Student: What stands out at this site is an aspartate on a loop, with a pair of arginines a few residues further on: opposite charges, close together. The protein is a MazF family transcriptional regulator from Polyporales, and this may be just one domain of it. The target sequence: MSAPLALNHDENVYLTVTITSSSPFAVNPAALVVHPSLTHLGMVGQLRDVQLLSVPRESWPRLQGEVLSALNALDGVRRVDVQDPPRMRAKRGGDEL
The starting antibody, VH first and then VL: VH: QVQLQESGPGLVKPSETLSLTCTVSGGSVSNYNNSWIRQPPGKGLEWIGYIGLFNATNYNPSLRSRVTISVDTSKNQFSLKLSSVTAADTAVYYCARKERVEGTRRELTKIWGQGTMVTVSS VL: DIQMTQSPSSLSASVGDRVTITCQASQDIDDLLNWYQQKPGKAPKLLIYDASNLLTGVPSRFSGSGSGTDFTFTISSLQPEDIATYYCQQSVQLPLTFGLGTKVDIK

A model of the two together, with the target as the first chain:
């Protein structure tokens, strides 16, 4: 199942989880939902090795440490990345030190 | 620094329940992957299981019907119960837990207790 | 379950020798293989994670390589303090499984 085409960064923080192809998460990625705040959204594009999860943005400041720790402790998970909102090409004005 | 220390009886009678406690100091027991591993005398290591976030447990299928791992947050401890023991359960029992590798996102079993010998004998 | 086959079961070598230990997994584990050192009477100590990464404080004479099913652990110049049993362990799926160990002694 593929992840949604559009993300709502105002309401959610998104995480990508890179798994090994030989892990049980390759067959059952819903098992990555190891925290009640997580929602599994599907594969990133065509890659079974990369799964998209979300956490409510309002909860993220309080929960991020325990969510990231729970995911990174799973056997068969290679890494977890927090997804930035889409990048805007805004010029930074005179940022002098 | 986080330290782990096993405690419990060193001698257990056959058919009874082996009960061990791991005391965590220098940190909290909560929200970690807390594991039990054993090593029969002169033999290799066998993973027993762990207890993780929200007390979710995962046990070695070879032991699952006899194993309970639990956490007591008020005492900062986690425990192992292994029921219906036989001489084959004689081993050094280690508690261990996953910690983040400095400079990475990897969590690996870095923190081990010193181990406690449990003998199953009449 | 994933079976981990270590070879050799024991070896003796001289100080300064290159020591090589192999570990074979019964199925593809990518690079999710760890190496532990256990000295007599002590708990195991993690040396190498994900096949080739040394933990901080582990001497540079230790190294690891491999992916898939075939893995190698090397001590480039054996020292007296390296007398121990070494274990490989896969971390791709439960139950976590270890090799039977390789006992390393000095001649």
């Amino acid at each position: 199942m593929s992840a949604p085409l559009a993300l709502n960064h105002d309401e959610n923080v998104y995480l990508t989880v890179t798994i090994t192809s030989s892990s049980p998460f390759a067959v059952n990625p819903a098992a990555l939902v190891v925290h009640p705040s997580l929602t599994h959204l599907g594969m990133v594009g065509q890659l079974r090795d990369v799964q998209l999860l979300s956490v409510p943005r309002e909860s993220w400041p309080r929960l991020q440490g325990e969510v990231l720790s729970a995911l990174n402790a799973l056997d068969g998970v290679r890494r977890v990345d927090v997804q930035d909102p889409p990048r805007m090409r805004a010029k930074r004005g005179g940022d002098e030190l | 620094q986080v330290q782990l220390q096993e405690s419990g009886p060193g001698l257990v009678k056959p058919s009874e329940t082996l009960s061990l406690t791991c005391t965590v100091s220098g940190g909290s027991v909560s929200n970690y992957n807390n594991s039990w591993i054993r090593q029969p005398p002169g033999k290799g290591l066998e993973w027993i299981g762990y207890i993780g976030l929200f007390n979710a447990t995962n046990y070695n299928p070879s032991l699952r019907s006899r194993v309970t791992i639990s956490v007591d947050t008020s005492k900062n401890q986690f425990s192992l119960k292994l029921s219906s023991v036989t001489a084959a359960d004689t081993a050094v029992y280690y508690c261990a837990r996953k910690e983040r590798v400095e400079g990475t996102r990897r969590e690996l079993t870095k923190i081990w207790g010193q181990g406690t010998m449990v003998t199953v004998s009449s | 379950d994933i079976q981990m086959t270590q070879s050799p079961s024991s070896l003796s070598a001289s100080v300064g020798d290159r020591v090589t230990i192999t570990c074979q997994a019964s199925q593809d584990i990518d690079d999710l293989l760890n190496w532990y050192q256990q000295k007599p009477g002590k708990a195991p100590k993690l040396l190498i994670y994900d096949a080739s990464n040394l933990l901080t404080g582990v001497p540079s004479r230790f190294s690891g390589s491999g992916s898939g099913t075939d893995f190698t652990f090397t001590i480039s110049s054996l020292q007296p303090e390296d007398i121990a049993t070494y274990y490989c362990q896969q971390s791709v799926q439960l139950p976590l499984t270890f090799g039977l160990g390789t006992k390393v002694d000095i001649k």
How should I read the residue numbers?

Tutor: Count straight along each chain as shown. The aspartate is Asp75, and the arginines are Arg78 and Arg79. In the starting model, VH lies mostly over the target's helices and the loops beside them, while VL covers the stretch from Thr20 to Pro24. Every structure and every outcome we discuss is computed, not measured, so any effect on binding I mention is a prediction. The baseline is the best design so far, and each step is compared with it.

Student: The first step pairs Y50D in the second VH loop with V92L in the third VL loop. Does the Y50D/V92L variant hold on to the target more tightly?

Tutor: Seemingly not; its predicted grip loosens by a wide margin, and the baseline stays as it is. VH Tyr50 only grazes the target's Asp75, and VL Val92 rests against Ser22 and Ser23. With both mutations, the model no longer settles on a trustworthy arrangement, so there are no new contacts to read. One plausible factor is that Asp50 brings a negative charge near Asp75, which is also negative. The pair can't tell us how much V92L contributes.

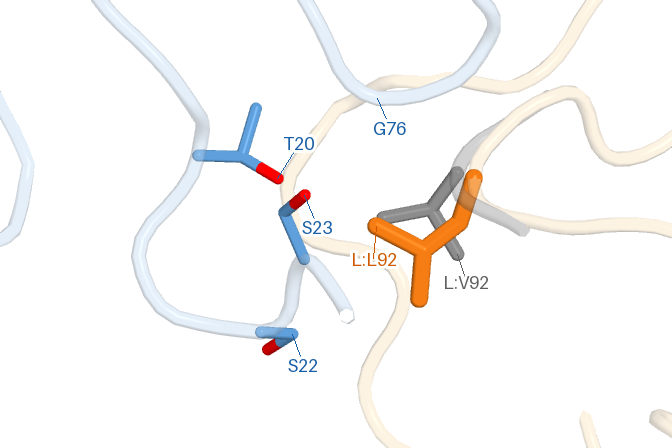
V92L in VL, with the old side chain gray, the new one orange, and the target's Thr20, Ser22, Ser23 and Gly76 blue. These views use one predicted model apiece and draw its polar contacts as dashes; the description keeps to bonds found in a majority of the models.

Student: Next come V92Q and Q93V, neighbours in the third VL loop. Is the V92Q/Q93V variant worse at binding the target than the baseline?

Tutor: Yes, it is predicted to be far worse, so neither mutation is kept. In the baseline, VL Val92 sits against Ser22 and Ser23, and VL Gln93 against Pro24. The variant gives no dependable placement of the two chains on the target. The swap puts a polar side chain where a greasy one was, and the reverse next door. That may suit this surface less well, but the two effects can't be separated.

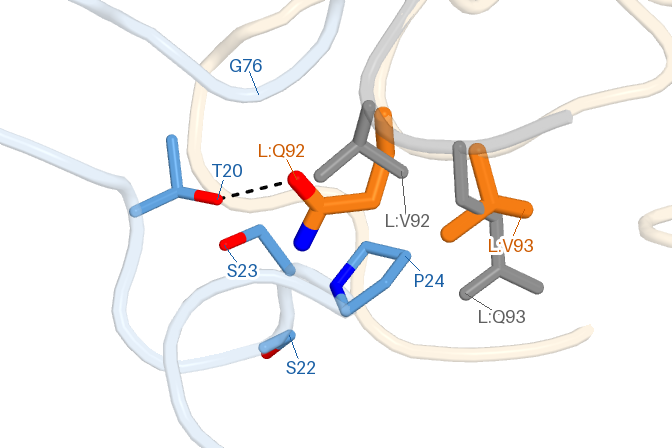
V92Q and Q93V in VL, beside the target's Thr20, Ser22, Ser23, Pro24 and Gly76.

Student: Now a single mutation, D31Q, in the first VL loop. Which direction does binding move?

Tutor: Nowhere; it is predicted to stay flat, and the baseline keeps its aspartate. VL Asp31 forms a salt bridge with the target's Arg78. Gln31 has no charge and makes no steady contact, but VL Asp30 next door takes over the salt bridge to Arg78. In exchange, Asp30 gives up its hydrogen bond to the backbone of Ser21. The likely reason for the even result is that one nearby acid stands in for the other.

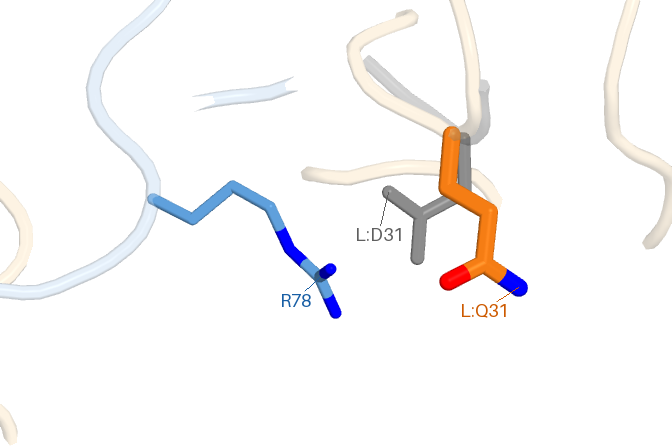
D31Q in VL, beside the target's Arg78.

Student: Back to the second VH loop for F54L, on its own. If the binder carried it, would it hold the target more firmly?

Tutor: No, far less firmly, according to the prediction, so Phe54 stays. VH Phe54 lies against His35 and Pro36. Leucine is greasy too, but smaller and not aromatic, and the model finds no reliable pose for the variant. Lost aromatic surface might matter, though the contacts alone don't explain so large a drop.

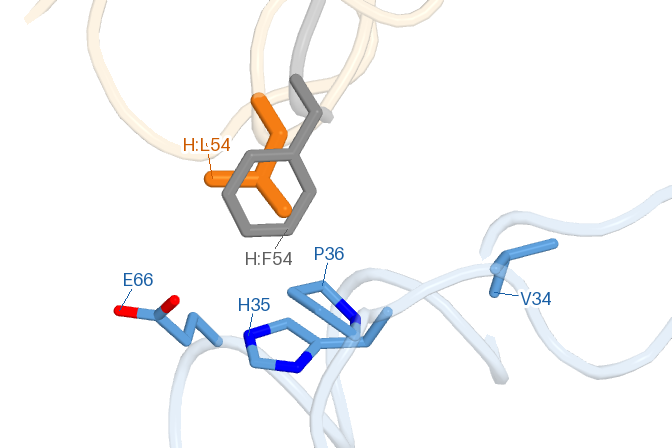
F54L in VH, beside the target's Val34, His35, Pro36 and Glu66.

Student: This step joins R105S in the third VH loop to L96Q in the third VL loop. Does the R105S/L96Q variant hold on more tightly?

Tutor: Seemingly yes; it is predicted to bind better, and both mutations enter the baseline. VH Arg105 has a salt bridge with Asp81 and a hydrogen bond to the backbone of Val80, but it also sits near Arg79, a like charge. Ser105 gives up those bonds and lightly touches Asn72, Arg79 and Val80. VL Leu96 merely rests on Asp75, whereas Gln96 hydrogen-bonds to it. VL Asp30 also gains a hydrogen bond to Thr20. A polar partner for Asp75 and less repulsion near Arg79 could both help; the pair doesn't say which matters more.

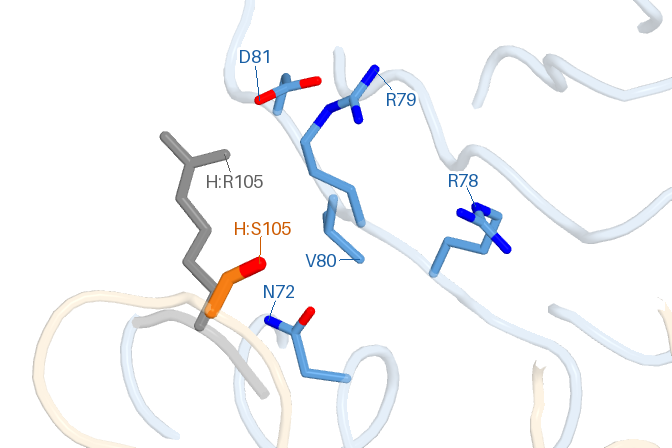
R105S in VH, beside the target's Asn72, Arg78, Arg79, Val80 and Asp81.

Student: With that baseline, D28M goes into the first VL loop and Q96Y into the third. Is the D28M/Q96Y variant worse at binding than the baseline?

Tutor: Yes, much worse by prediction, and the baseline doesn't change. VL Asp28 uses its backbone to hydrogen-bond with Ser22, and Gln96 has its hydrogen bond to Asp75. The modelled complex loses its definition once both are replaced. Tyrosine is far bulkier than glutamine, so crowding near Asp75 is possible, but the damage could equally come from Met28.

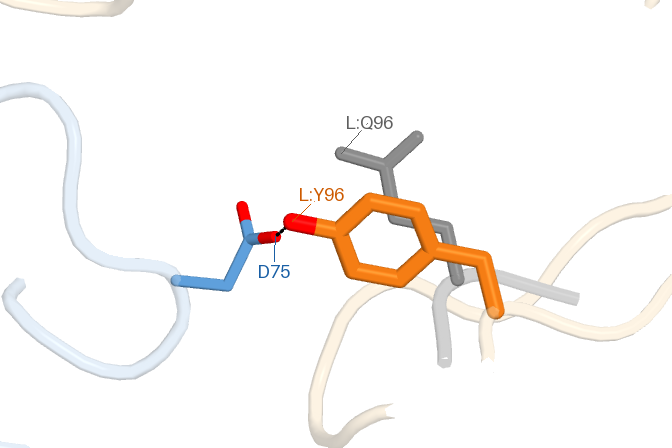
Q96Y in VL, beside the target's Asp75.

Student: F54L returns, this time together with G52A in the same VH loop. Which direction does binding move with G52A/F54L?

Tutor: Upward, by prediction, and both mutations are carried forward. VH Leu54 now rests against His35 and Pro36, just as Phe54 did. Neither Gly52 nor Ala52 has a steady contact with the target, while VH Leu53 gains packing on Ala70. F54L alone did badly earlier, but that was on a baseline without Ser105 and Gln96. So either Ala52 or the changed background may make the difference, and the contacts don't settle it.

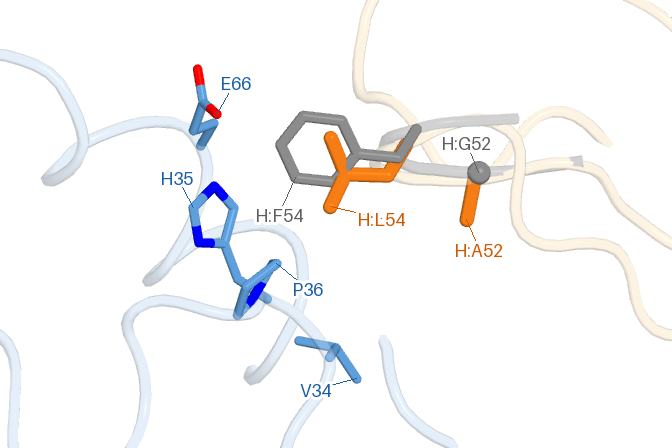
G52A and F54L in VH, beside the target's Val34, His35, Pro36 and Glu66.

Student: Next, K98I in the third VH loop with V92L in VL. If the binder carried both, would it hold on more firmly?

Tutor: No, far less firmly, the prediction says, and the baseline stands. VH Lys98 makes a salt bridge with Asp75 and also hydrogen-bonds to the backbone of Ala73. Isoleucine can do neither, which probably hurts. In this baseline, VL Val92 pairs backbone to backbone with Gly76. No believable pose emerges for the variant, and V92L may share the blame.

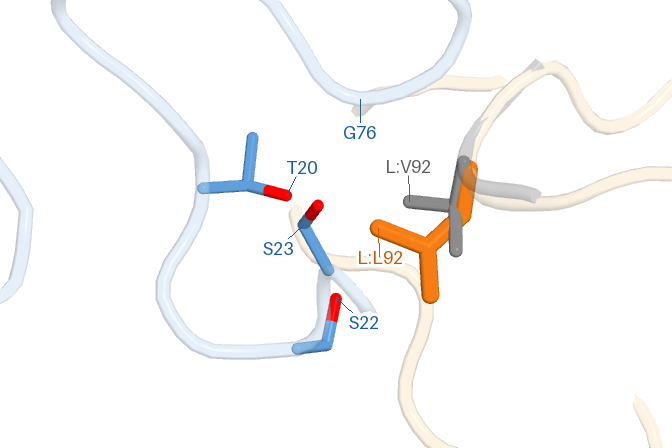
V92L in VL, laid onto the earlier design's pose beside the target's Thr20, Ser22, Ser23 and Gly76.

Student: Y50D comes back, now with Q93M in VL. Does the Y50D/Q93M variant hold on more tightly?

Tutor: Seemingly not; its predicted grip loosens greatly, and both mutations are dropped. VH Tyr50 brushes Leu74 and Asp75, and VL Gln93 sits against Pro24. The variant's position on the target can't be pinned down. As before, an acid near Asp75 would be expected to repel it, though Met93 can't be cleared.

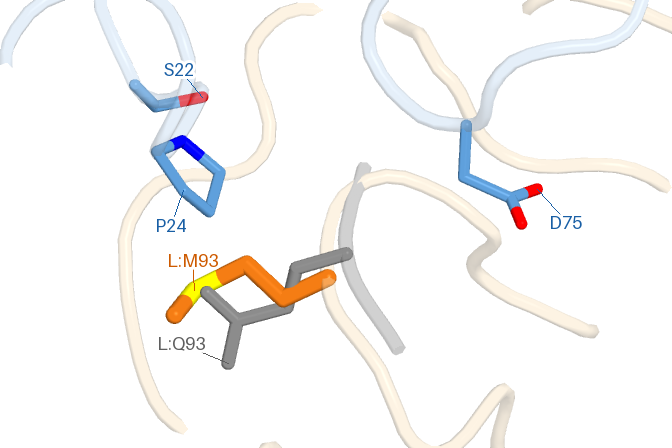
Q93M in VL, laid onto the earlier design's pose beside the target's Ser22, Pro24 and Asp75.

Student: Two mutations in the third VH loop now: K98V and E107D. Is the K98V/E107D variant worse than the baseline?

Tutor: Yes, far worse by prediction, so Lys98 and Glu107 remain. Lys98 has the salt bridge to Asp75. Glu107 hydrogen-bonds to Ser69 and lies against Ser69, Asn72 and Ala73. Valine has no charge to offer Asp75, and aspartate keeps the acid but on a shorter arm. Either loss could matter, and the variant has no settled structure that would separate them.

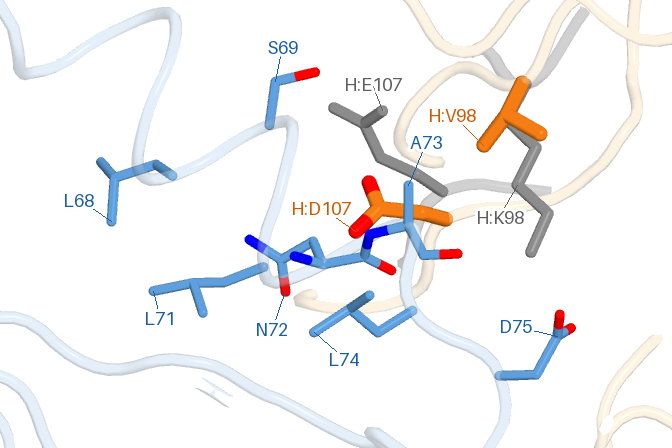
K98V and E107D in VH, laid onto the earlier design's pose beside target residues including Ser69, Asn72, Ala73 and Asp75.

Student: R100P is a single mutation in that same loop. Which direction does binding move?

Tutor: Upward, by prediction, and Pro100 joins the baseline. Neither Arg100 nor Pro100 has a steady contact with the target. The visible change is at VH Glu107, whose backbone gains a hydrogen bond with the backbone of Asn72. Proline is stiffer than arginine, so it may help the loop keep a useful shape, but the contacts don't prove that.

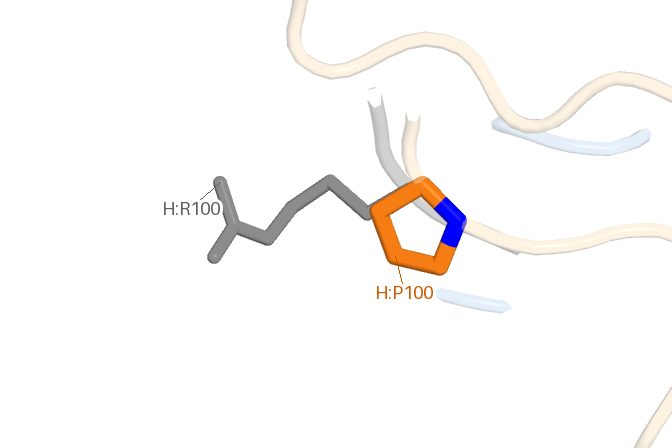
R100P in VH, with no target residue close enough to be drawn.

Student: Then N31L in the first VH loop, with S105N in the third. If the binder carried both, would it hold on more firmly?

Tutor: No, much less firmly, by prediction, and the baseline is unchanged. VH Asn31 just skims Glu66 and Ser69, while Ser105 now hydrogen-bonds to Asn72. Asparagine is also polar but larger, and Leu31 replaces a polar side chain with a greasy one. The model gives no clear pose, so the contacts don't show which change does the harm.

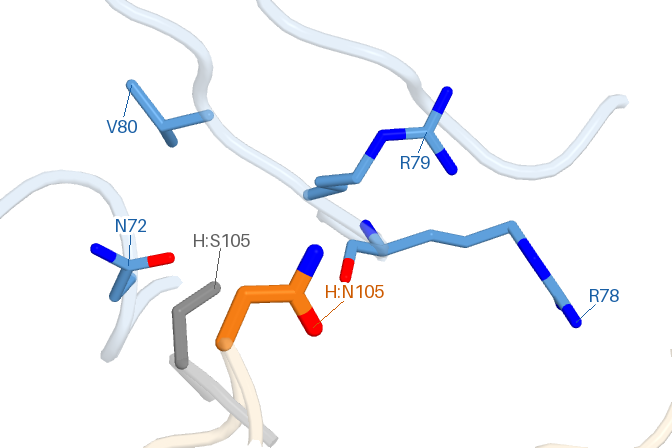
S105N in VH, laid onto the earlier design's pose beside the target's Asn72, Arg78, Arg79 and Val80.

Student: R106E stands alone, again in the third VH loop. Does it make the binder hold on more tightly?

Tutor: Seemingly not; the predicted grip loosens severely, and Arg106 stays. Its side chain hydrogen-bonds to the backbone of Val77 and lies along Arg78. Glutamate is shorter and carries the opposite charge, so it probably can't replace that bond. An acid near Arg78 might have looked attractive, yet the model finds no firm arrangement.

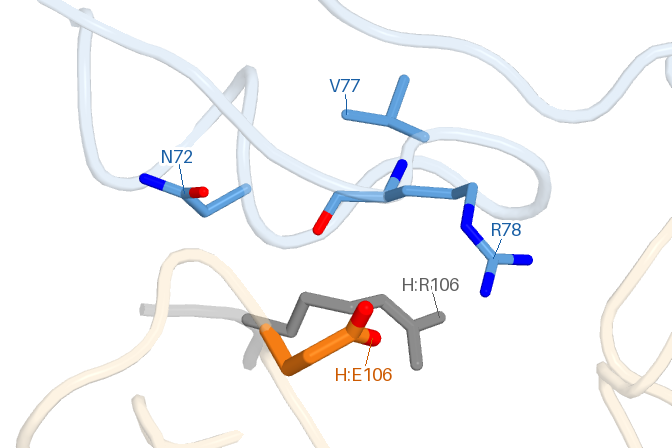
R106E in VH, laid onto the earlier design's pose beside the target's Asn72, Val77 and Arg78.

Student: In the first VL loop, D28K is joined by I29D. Is the D28K/I29D variant worse than the baseline?

Tutor: Yes, it is predicted to be far worse, and neither mutation is kept. VL Asp28 bonds to Ser22 through its backbone, and VL Ile29 scarcely meets Ser22. Together the mutations reverse one charge and put another in place of a greasy side chain, which may disturb the loop. The contacts are too slight to explain the size of the drop, and the variant's pose is unresolved.

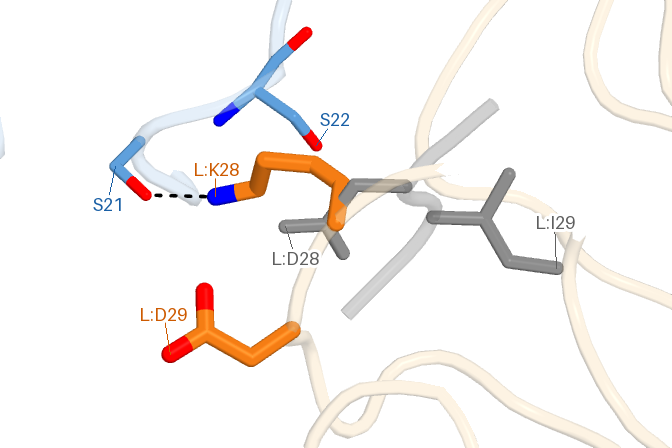
D28K and I29D in VL, beside the target's Ser21 and Ser22.

Student: L53G in the second VH loop comes with S105F in the third. Which direction does binding move?

Tutor: Sharply downward, by prediction, so the baseline holds. This time the contacts can be read. VH Leu53 packs against Val34, His35, Glu66 and Ala70; Gly53 touches nothing steadily. Phe105 swaps the hydrogen bond to Asn72 for a faint touch on Asn72 and Asp81. Leu54 loses His35 and Pro36, and Arg106 loses its bond to Val77, while VH Asn33 gains packing on Ala73. Glycine has no side chain to fill the space, a likely part of the loss.

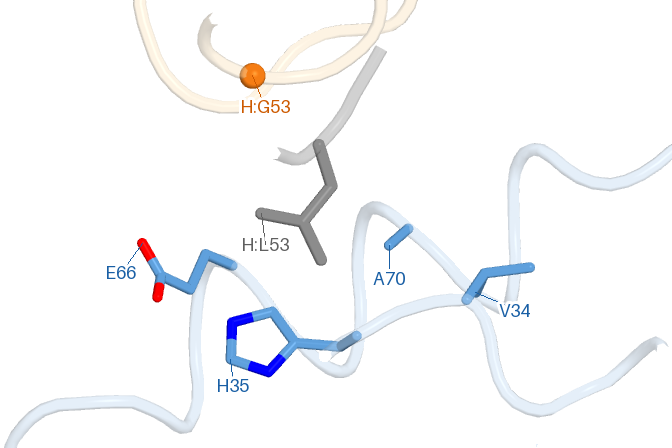
L53G in VH, beside the target's Val34, His35, Glu66 and Ala70.

Student: The same position gets a large side chain in L53W, alongside I29V in VL. If the binder carried both, would it hold on more firmly?

Tutor: No, less firmly, by prediction, and Leu53 stays. Trp53 keeps its packing on Glu66 but loses Val34, His35 and Ala70, and Leu54 loses His35. VL Val29 still only grazes Ser22, while Asp28 gains packing there. Tryptophan is probably too bulky to nestle where leucine does, though I29V isn't tested separately.

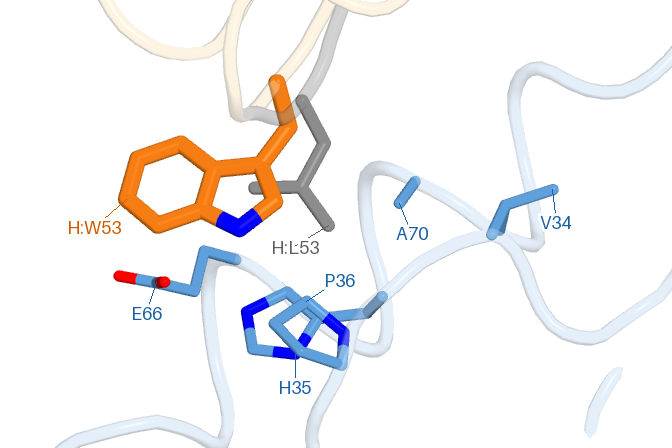
L53W in VH, beside the target's Val34, His35, Pro36, Glu66 and Ala70.

Student: Now L54S and R106Y, both in VH. Does the L54S/R106Y variant hold on more tightly?

Tutor: Seemingly not; its predicted grip loosens by a wide margin, and the baseline remains. Leu54 covers His35 and Pro36, and Arg106 reaches the backbone of Val77. Serine is small and polar, so it offers little greasy surface, and tyrosine lacks arginine's charge. Either could hurt, and no trustworthy pose shows which does.

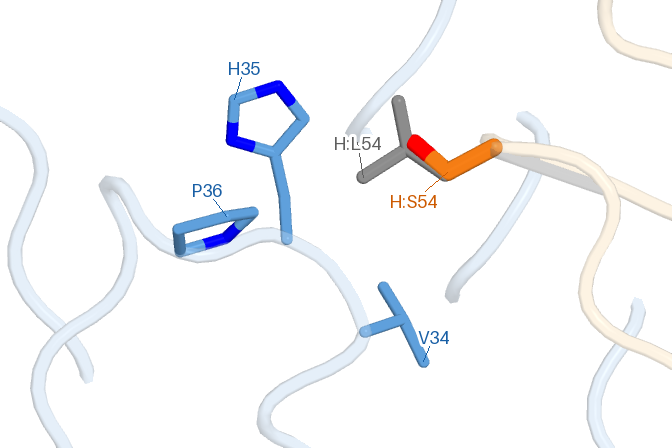
L54S in VH, laid onto the earlier design's pose beside the target's Val34, His35 and Pro36.

Student: So which design comes out on top?

Tutor: The baseline set by R100P. It carries G52A, F54L, R100P and R105S in VH and L96Q in VL, and it is predicted to bind far better than the start. Its sequence, VH then VL: VH: QVQLQESGPGLVKPSETLSLTCTVSGGSVSNYNNSWIRQPPGKGLEWIGYIALLNATNYNPSLRSRVTISVDTSKNQFSLKLSSVTAADTAVYYCARKEPVEGTSRELTKIWGQGTMVTVSS VL: DIQMTQSPSSLSASVGDRVTITCQASQDIDDLLNWYQQKPGKAPKLLIYDASNLLTGVPSRFSGSGSGTDFTFTISSLQPEDIATYYCQQSVQLPQTFGLGTKVDIK

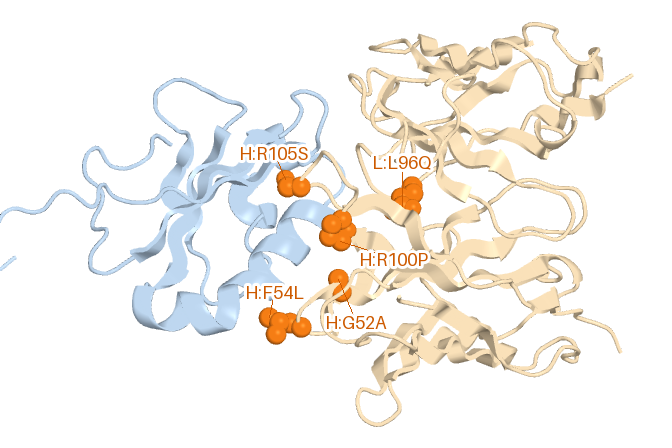
The whole final complex, target pale blue and binder pale orange, with the side chains that differ from the start as orange spheres.

Student: What does this target want from a binder?

Tutor: The predictions favor a positive charge facing Asp75: VH Lys98 does that, and both greasy replacements fail, each alongside another mutation. VL position 96 suits glutamine, which bonds to Asp75, while tyrosine fails in a pair. An acid at VH 50, near Asp75, is best avoided; it fails in two different pairs.

Over Val34, His35, Pro36 and Ala70, they favor medium-sized greasy side chains. At VH 53, leucine does better than glycine or tryptophan. At VH 54, leucine works alongside Ala52 in the later background but not alone in the original one, and serine fails in a pair.

VH Arg106 is the clearest single requirement, since R106E fails by itself. VH Glu107 seems worth keeping for Ser69 and Asn72, and a small serine at VH 105 is favored over asparagine or phenylalanine, though all that evidence comes from pairs. Pro100 helps without touching the target.

On the VL side, keep Val92 and Gln93 against the Ser22 to Pro24 stretch and Gly76; every replacement tried there fails, always in company. Asp28 also looks best left alone, with the same doubt. Arg78 wants an acid nearby, but Asp30 can cover for Asp31, so position 31 has some freedom. Whether any of these designs really binds is still unknown.